# Nanobody variants against a DUF6881 domain-containing protein

Target, a DUF6881 domain-containing protein from Oscillospiraceae: MMDYVLTEWDHDLDDEPYLVYSELDESRMEIRKVEFFRNGICFSYGAERGNEGALSSVPFPEDLRKITGEAGECRAKAVSRQLFQEIWNQAQERPDGFMGMFF

Starting nanobody, numbered sequentially along the chain: DVQLVESGGGLVQPGGSLRLSCAASGRTDSVYFMGWFRQAPGKEREFIGAINLILGSTYYALSEYGRFTISRDNSKNTLYLQMNSLRPEDTAVYYCAAARIPGFLKEEFYDYWGQGTLVTVSS

The two are predicted to dock like this:
């Protein structure tokens, strides 16, 4: 049974995600992710959309209050599969970096 | 579906205060974000702020002024906008909006809208 988590990161930066939606497998490893930025842009990662290197390399705790990252200031709550899937369907794939702009 | 009804608008003097209410009804368990917008005559609709109904966090476009505060009453499915230190330029139609998908927020992400309530700030 997969779980779905919304994490909020407390910062005012426009170039860092502030809301992150995660799909977790039965081992609580992140397999899909959608990042929201304060300007309203959102990007998706995982599955057919690739960029799996941006997914968490460690499992999420069952007690979501333990999600603190090294930055420390976040809040997390479980959300439904239906909400995650609606967000997934609206999110864009993350474009490749700026490497192509120099070549 | 979700129905939103604003109330509490009216005429107020500069420097005064007013609290707007937005009563939500219908399938309210399908929305996770609610916000306030306003539109002055001849202007584009402007984002004021929103509340994330999953986390309880609030987000404001006009935070440097500190005059407006969003809150809610979960037991009554009611969103509030408290407006203090009102100025003539705050004259506008104020809209409540709700979204099935949370995000920081342009109006195109909101699925449901109220009819608006007029606030006039004039001496």
């Amino acid at each position: 049974m997969m779980d779905y988590v919304l994490t909020e990161w407390d910062h005012d930066l426009d170039d860092e995600p502030y809301l992150v939606y995660s799909e977790l497998d039965e081992s609580r490893m992140e397999i899909r992710k959608v990042e929201f930025f304060r300007n309203g842009i959102c990007f998706s990662y995982g599955a057919e959309r690739g960029n799996e290197g941006a997914l968490s390399s460690v499992p999420f705790p069952e007690d979501l209050r333990k999600i603190t990252g090294e930055a420390g200031e976040c809040r997390a709550k479980a959300v439904s599969r239906q909400l995650f899937q609606e967000i997934w369907n609206q999110a864009q794939e993350r474009p490749d970096g700026f490497m192509g702009m120099f070549f | 579906d979700v129905q939103l009804v604003e109330s509490g608008g009216g005429l107020v003097q500069p420097g005064g205060s007013l609290r707007l209410s937005c009563a939500a009804s219908g399938r309210t368990d399908s929305v996770y974000f609610m916000g306030w917008f306003r539109q002055a005559p001849g202007k584009e609709r402007e984002f004021i702020g929103a509340i994330n109904l999953i986390l309880g966090s609030t987000y404001y476009a006009l935070s440097e002024y500190g005059r407006f505060t969003i809150s809610r009453d979960n037991s009554k499915n009611t969103l509030y906008l408290q407006m203090n230190s009102l100025r003539p330029e705050d004259t506008a139609v104020y809209y409540c909006a709700a979204a099935r998908i949370p995000g920081f927020l342009k109006e195109e992400f909101y699925d449901y809208w109220g009819q608006g309530t007029l606030v006039t700030v004039s001496s």

All structures and effects on binding were predicted by a computer model, and none was measured.

## The CDR loops across the target's strands and helix

The first trial, Gly103Leu in the binder's CDR3, was a predicted loss. Glycine had lightly brushed target Tyr18, Leu19 and Phe36, and the leucine variant could not be placed reliably. The loop probably had little room for a side chain there.

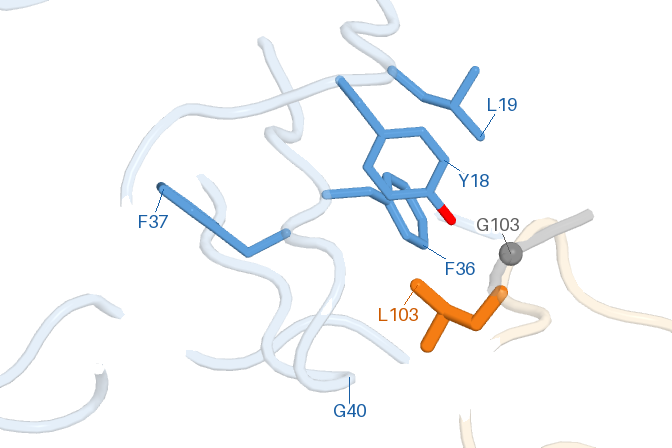
Gly103Leu, with the old residue in gray, the new in orange, and target residues including Tyr18, Leu19 and Phe36 in blue. Only one of the repeated predictions is pictured each time, with dashes for its possible hydrogen bonds; some don't hold up in repeat predictions, and the text doesn't count them.

With Tyr59Glu in CDR2 and Phe104Glu in CDR3, predicted affinity fell. Both rings had rested against target Tyr18, while the tyrosine also hydrogen-bonded to target Glu8 and the phenylalanine met target Arg38. No dependable complex emerged. Lost ring contacts or repulsion from Glu8 could have been responsible.

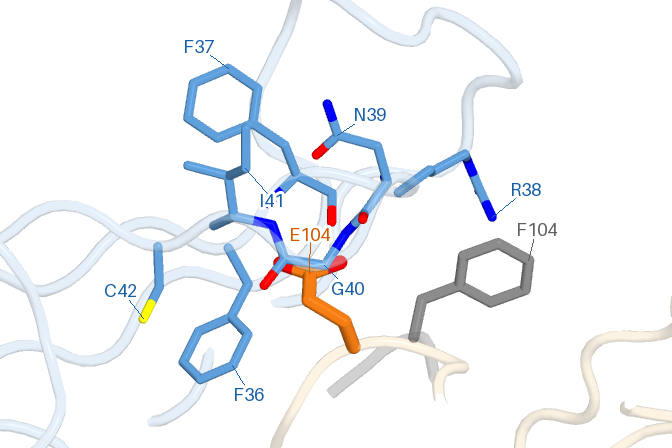
Phe104Glu, overlaid on the earlier pose, near target Phe36, Phe37 and Arg38.

Ser57Asp in CDR2 was computed to be unfavorable. Serine had hydrogen-bonded to target Glu8 and Arg75, whereas the variant's position was uncertain. A hydroxyl can both donate and accept hydrogen bonds, so it plausibly suited this oppositely charged pair better than a carboxylate did.

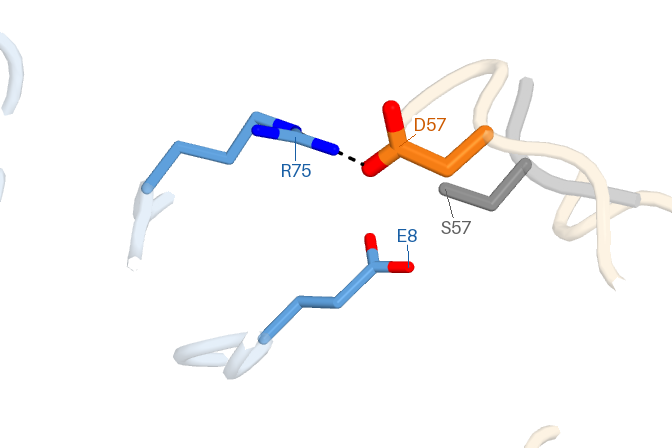
Ser57Asp beside target Glu8 and Arg75.

Pairing Tyr32Leu in CDR1 with Leu55Ile in CDR2 reduced predicted binding. Binder Tyr32 had leaned on Leu83 in the target's helix. Binder Leu55 had contacted target Leu6, Glu8 and Lys77, with a backbone hydrogen bond to Arg75. The variant lacked a trustworthy pose, and this trial could not separate the swaps.

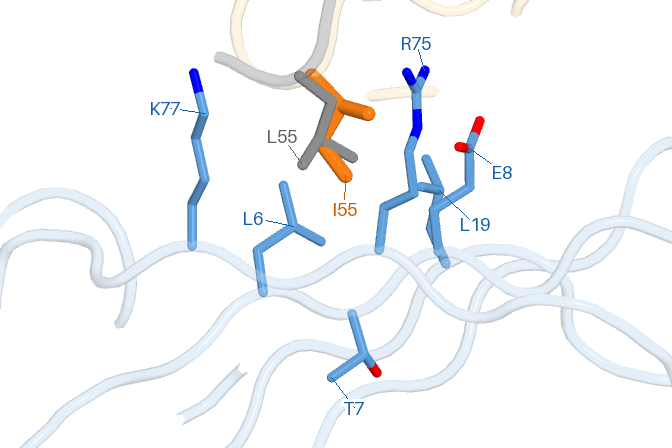
Leu55Ile among target Leu6, Glu8, Arg75 and Lys77.

Ser57Ile in CDR2 with Ile101Leu in CDR3 gave weaker predicted binding. The first swap removed the hydroxyl that had linked target Glu8 and Arg75. The second reshaped a side chain that had fitted against target Phe36, Ile87 and Gln90. Either could have mattered, and no clear binding mode remained.

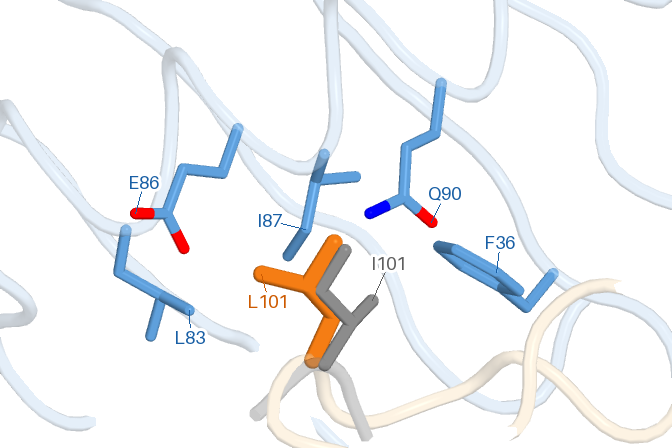
Ile101Leu near target Phe36, Ile87 and Gln90.

Ile101Arg alone lowered predicted affinity. Its new contacts could not be established, but a long, charged side chain was probably a poor match for the greasy surface of target Phe36 and Ile87.

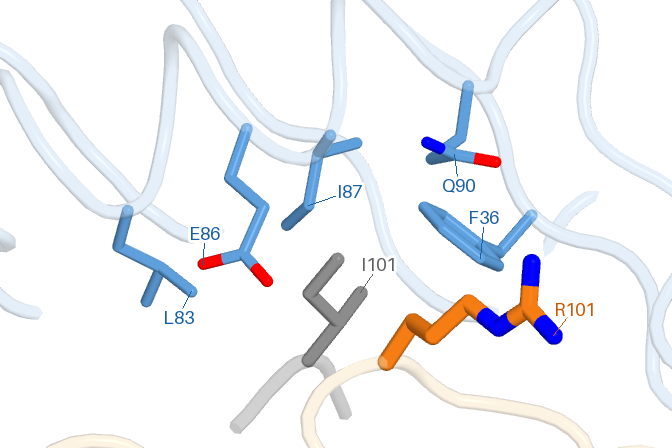
Ile101Arg with target Phe36, Leu83, Glu86 and Ile87.

Combining Leu55Lys with Ile101Arg was also a predicted loss, so the starting design remained the running best. Both swaps put charge where hydrophobic side chains had met the target, at Leu6 and at Phe36 and Ile87 respectively. The complex was poorly defined, and the lysine's own effect was unknown.

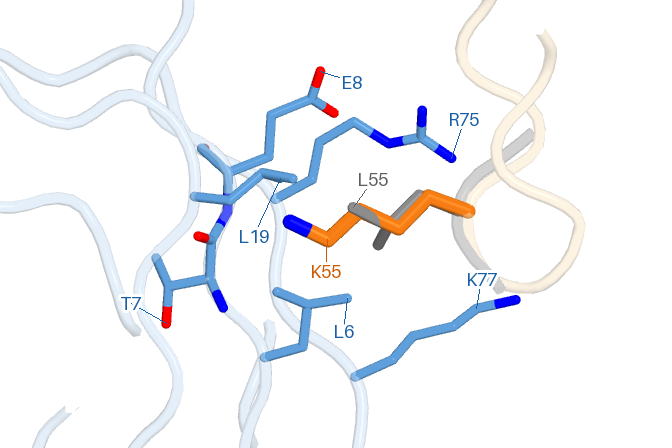
Leu55Lys, overlaid on the earlier pose, near target Leu6, Glu8 and Lys77.

## CDR3 at target Tyr18 and the Arg38 loop

Phe104Gly and Glu107Pro, both in CDR3, brought a large predicted gain and were carried forward. The phenylalanine had lain against target Tyr18 and Arg38, while glycine only grazed these and target Phe36, Phe37 and Gly40. Binder position 107 had no consistent target contact before or after. Nearby, binder Leu105 gained a hydrogen bond between its backbone and that of target Arg38, and binder Pro102 lost its packing against target Tyr21. Removing the ring may have let the backbones meet, and proline may have steadied the loop, but neither swap was tested alone.

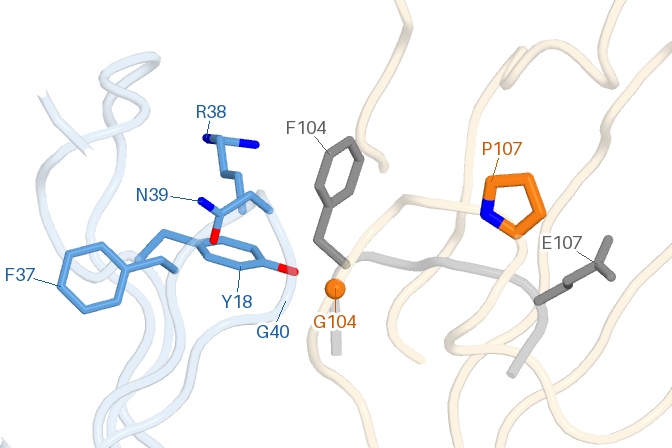
Phe104Gly and Glu107Pro with target Tyr18, Arg38 and Asn39.

On this new running best, Gly103Tyr made predicted affinity fall sharply. The glycine had by then formed a backbone hydrogen bond to target Tyr18, and the variant had no reliable placement. As with leucine earlier, a side chain seemed to obstruct the loop's close approach.

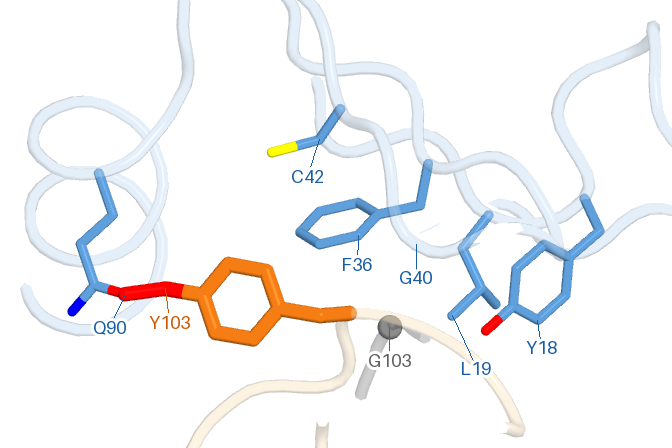
Gly103Tyr near target Tyr18, Leu19 and Phe36.

Lys106Pro in CDR3 improved predicted binding and joined the running best. Both residues sat against target Asn39, so the contacts did not explain the gain. Proline may have stiffened the loop, or removing a positive charge near target Arg38 may have helped.

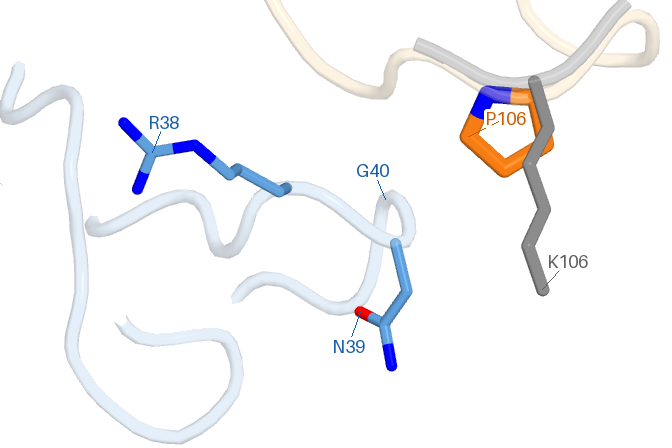
Lys106Pro beside target Arg38, Asn39 and Gly40.

## CDR2 around target Glu8 and Arg75

With Gly56Asp in CDR2, predicted affinity rose, and the swap was kept. Old and new residues alike made only glancing contact with target Arg75. Longer-range attraction between aspartate and arginine was a plausible reason, though no salt bridge appeared.

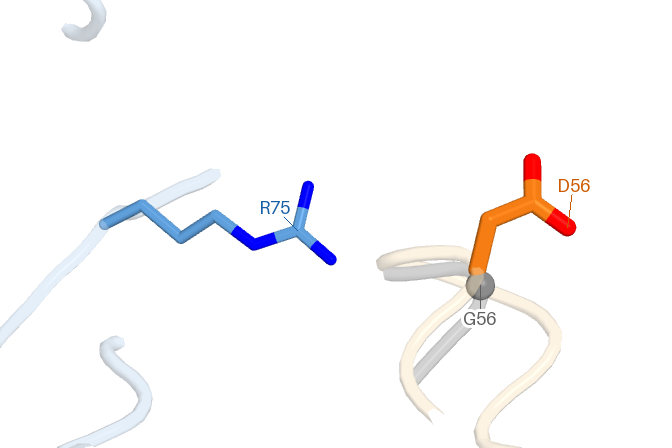
Gly56Asp beside target Arg75.

Tyr59Val in CDR2 with Pro102Thr in CDR3 was computed to be strongly unfavorable. The tyrosine had contacted target Tyr18 and hydrogen-bonded to target Glu8, and the proline's backbone had bonded to target Tyr21. The variant could not be positioned with confidence. Valine lacks tyrosine's reach and hydroxyl, and threonine restrains a backbone less than proline, so either swap may have contributed.

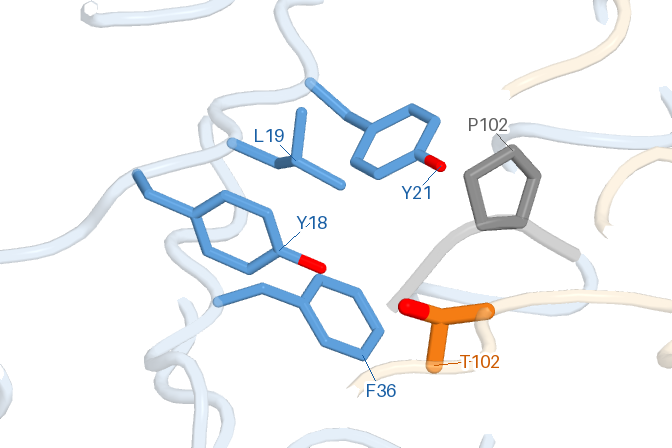
Pro102Thr, overlaid on the earlier pose, near target Tyr18, Tyr21 and Phe36.

Leu55Tyr made predicted binding much weaker. Leucine had nestled among target Leu6, Glu8, Arg75, Ala76 and Lys77, with a backbone hydrogen bond to Arg75. No convincing complex was found with tyrosine, whose ring was probably too large for this spot on the strands.

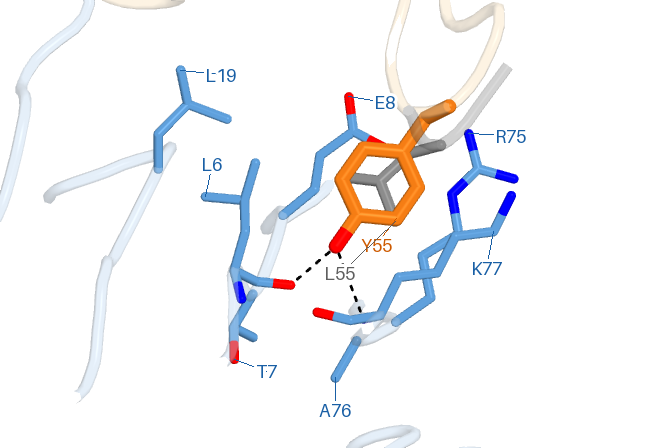
Leu55Tyr among target Leu6, Glu8, Arg75 and Lys77.

## CDR3 from target Tyr21 to Gly40

Pro102Met with Phe109Thr, both in CDR3, caused a large predicted loss. In place of proline's backbone hydrogen bond to target Tyr21, methionine lay against target Tyr18, Phe36, Phe37 and Gly40. The phenylalanine had covered target Asn39 and Gly40, but threonine scarcely reached Gly40. Binder Ile101 picked up target Gln90, while binder Tyr59 lost its packing with target Tyr18. The loop appeared to have rearranged, with new contacts that failed to make up for the old, though neither swap could be singled out.

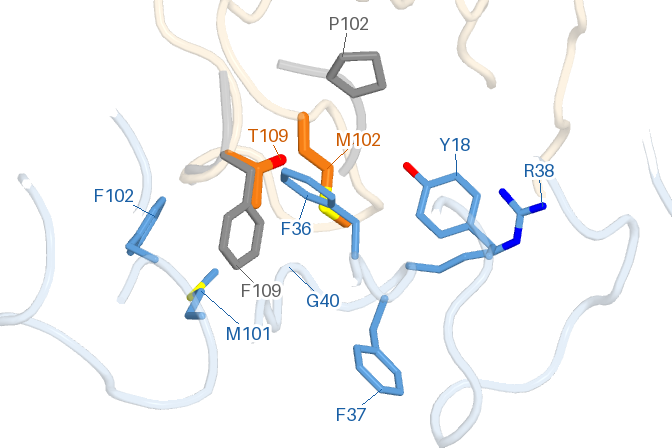
Pro102Met and Phe109Thr, with the old binder overlaid on the new pose, near target Tyr18, Phe36, Phe37 and Gly40.

Leu105Ile in CDR3 greatly reduced predicted binding. The hydrogen bond to the backbone of target Arg38 survived, but the packing against that residue did not. Also lost were the bond from binder Pro102 to target Tyr21 and the contacts of binder Leu55 and Ile101 with target Ala76 and Leu83 respectively. In exchange, binder Ile54 gained a backbone hydrogen bond to target Lys77 and contact with target Leu83, and binder Ile101 met target Phe36. Isoleucine branches closer to the backbone than leucine, which may have shifted how the whole binder sat.

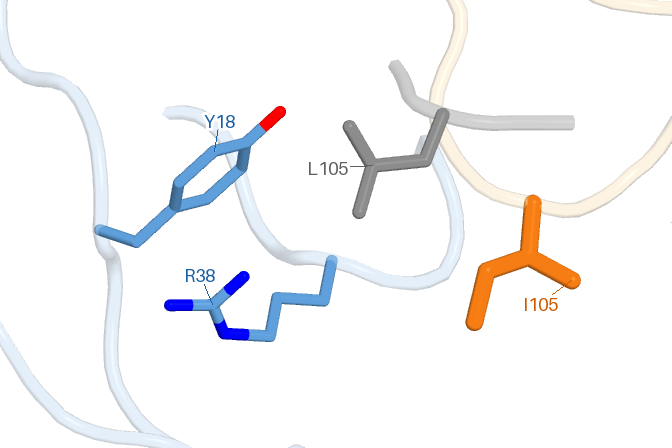
Leu105Ile beside target Tyr18 and Arg38.

## The target's strands under CDR2 and CDR3

Leu55Ile alone left predicted binding essentially unchanged and was not kept. Isoleucine lost target Leu6 but retained the other contacts, including the backbone hydrogen bond to target Arg75. This tolerance hinted that Tyr32Leu lay behind the earlier paired loss, although the surrounding design had since changed.

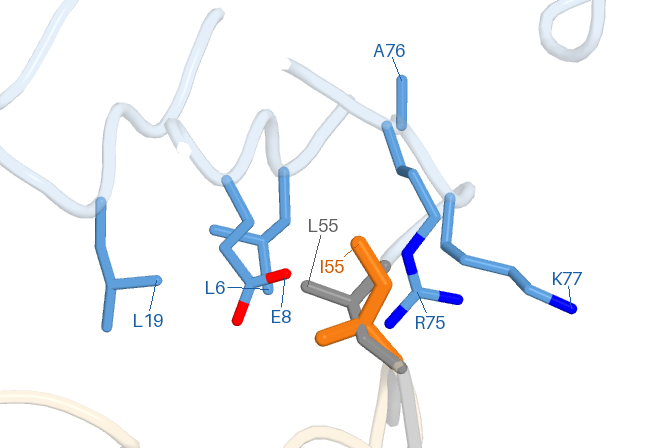
Leu55Ile with target Leu6, Glu8, Arg75, Ala76 and Lys77.

With Ser57Glu and Gly103Met together, predicted affinity fell steeply. Serine had hydrogen-bonded to target Glu8 and Arg75, and glycine's backbone to target Tyr18. The variant's binding mode was unresolved. Both an acid beside Glu8 and added bulk at binder position 103 resembled earlier losses, but their shares could not be told apart.

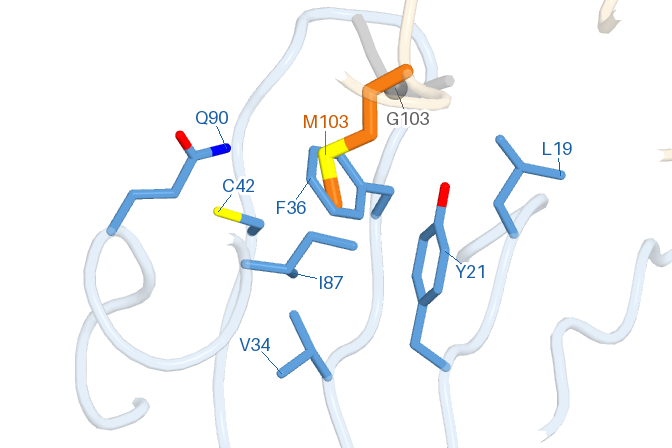
Gly103Met, overlaid on the earlier pose, near target Leu19, Tyr21 and Phe36.

## The whole interface

The best design overall carried Gly56Asp, Phe104Gly, Lys106Pro and Glu107Pro, and its predicted binding was far stronger than that of the start.

Its sequence: DVQLVESGGGLVQPGGSLRLSCAASGRTDSVYFMGWFRQAPGKEREFIGAINLILDSTYYALSEYGRFTISRDNSKNTLYLQMNSLRPEDTAVYYCAAARIPGGLPPEFYDYWGQGTLVTVSS

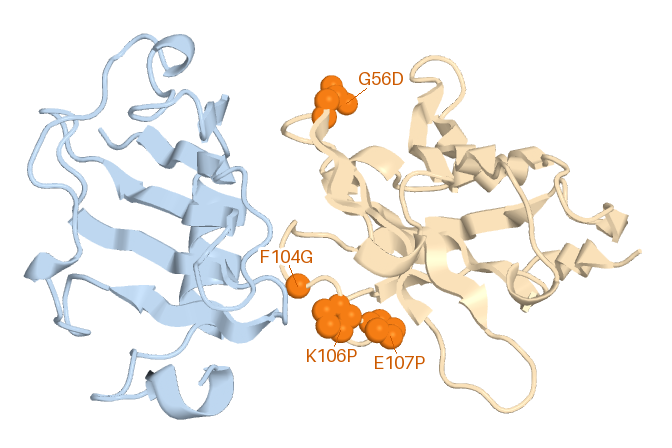
The final complex, with the target in pale blue, the binder in pale orange and the side chains that differ from the start as orange spheres.

Along the target's strands, the predictions favored a CDR2 with a medium-sized aliphatic residue at position 55, either leucine or isoleucine. They also favored aspartate at 56 near target Arg75, and the small hydroxyl of Ser57 between target Glu8 and Arg75. Binder Tyr59 reached target Glu8 and Tyr18, though it was changed only in paired swaps.

At the target's helix, they favored hydrophobic isoleucine at binder position 101. Binder Tyr32 rested on target Leu83, binder Arg100 formed a salt bridge with target Glu86, and nearby binder Ile54 met target Leu6 and Val79, but none of these three was tested individually.

From target Tyr18 to the Arg38 loop, the favored CDR3 relied on backbone hydrogen bonds from Pro102, Gly103 and Leu105. It paired Gly104 with Pro107, and laid Leu105, Pro106 and Phe109 along target Arg38 to Gly40. The predictions argued against bulk at binder position 103, an aromatic ring at 55, an acid at 57, arginine at 101 and even the seemingly mild change to isoleucine at 105.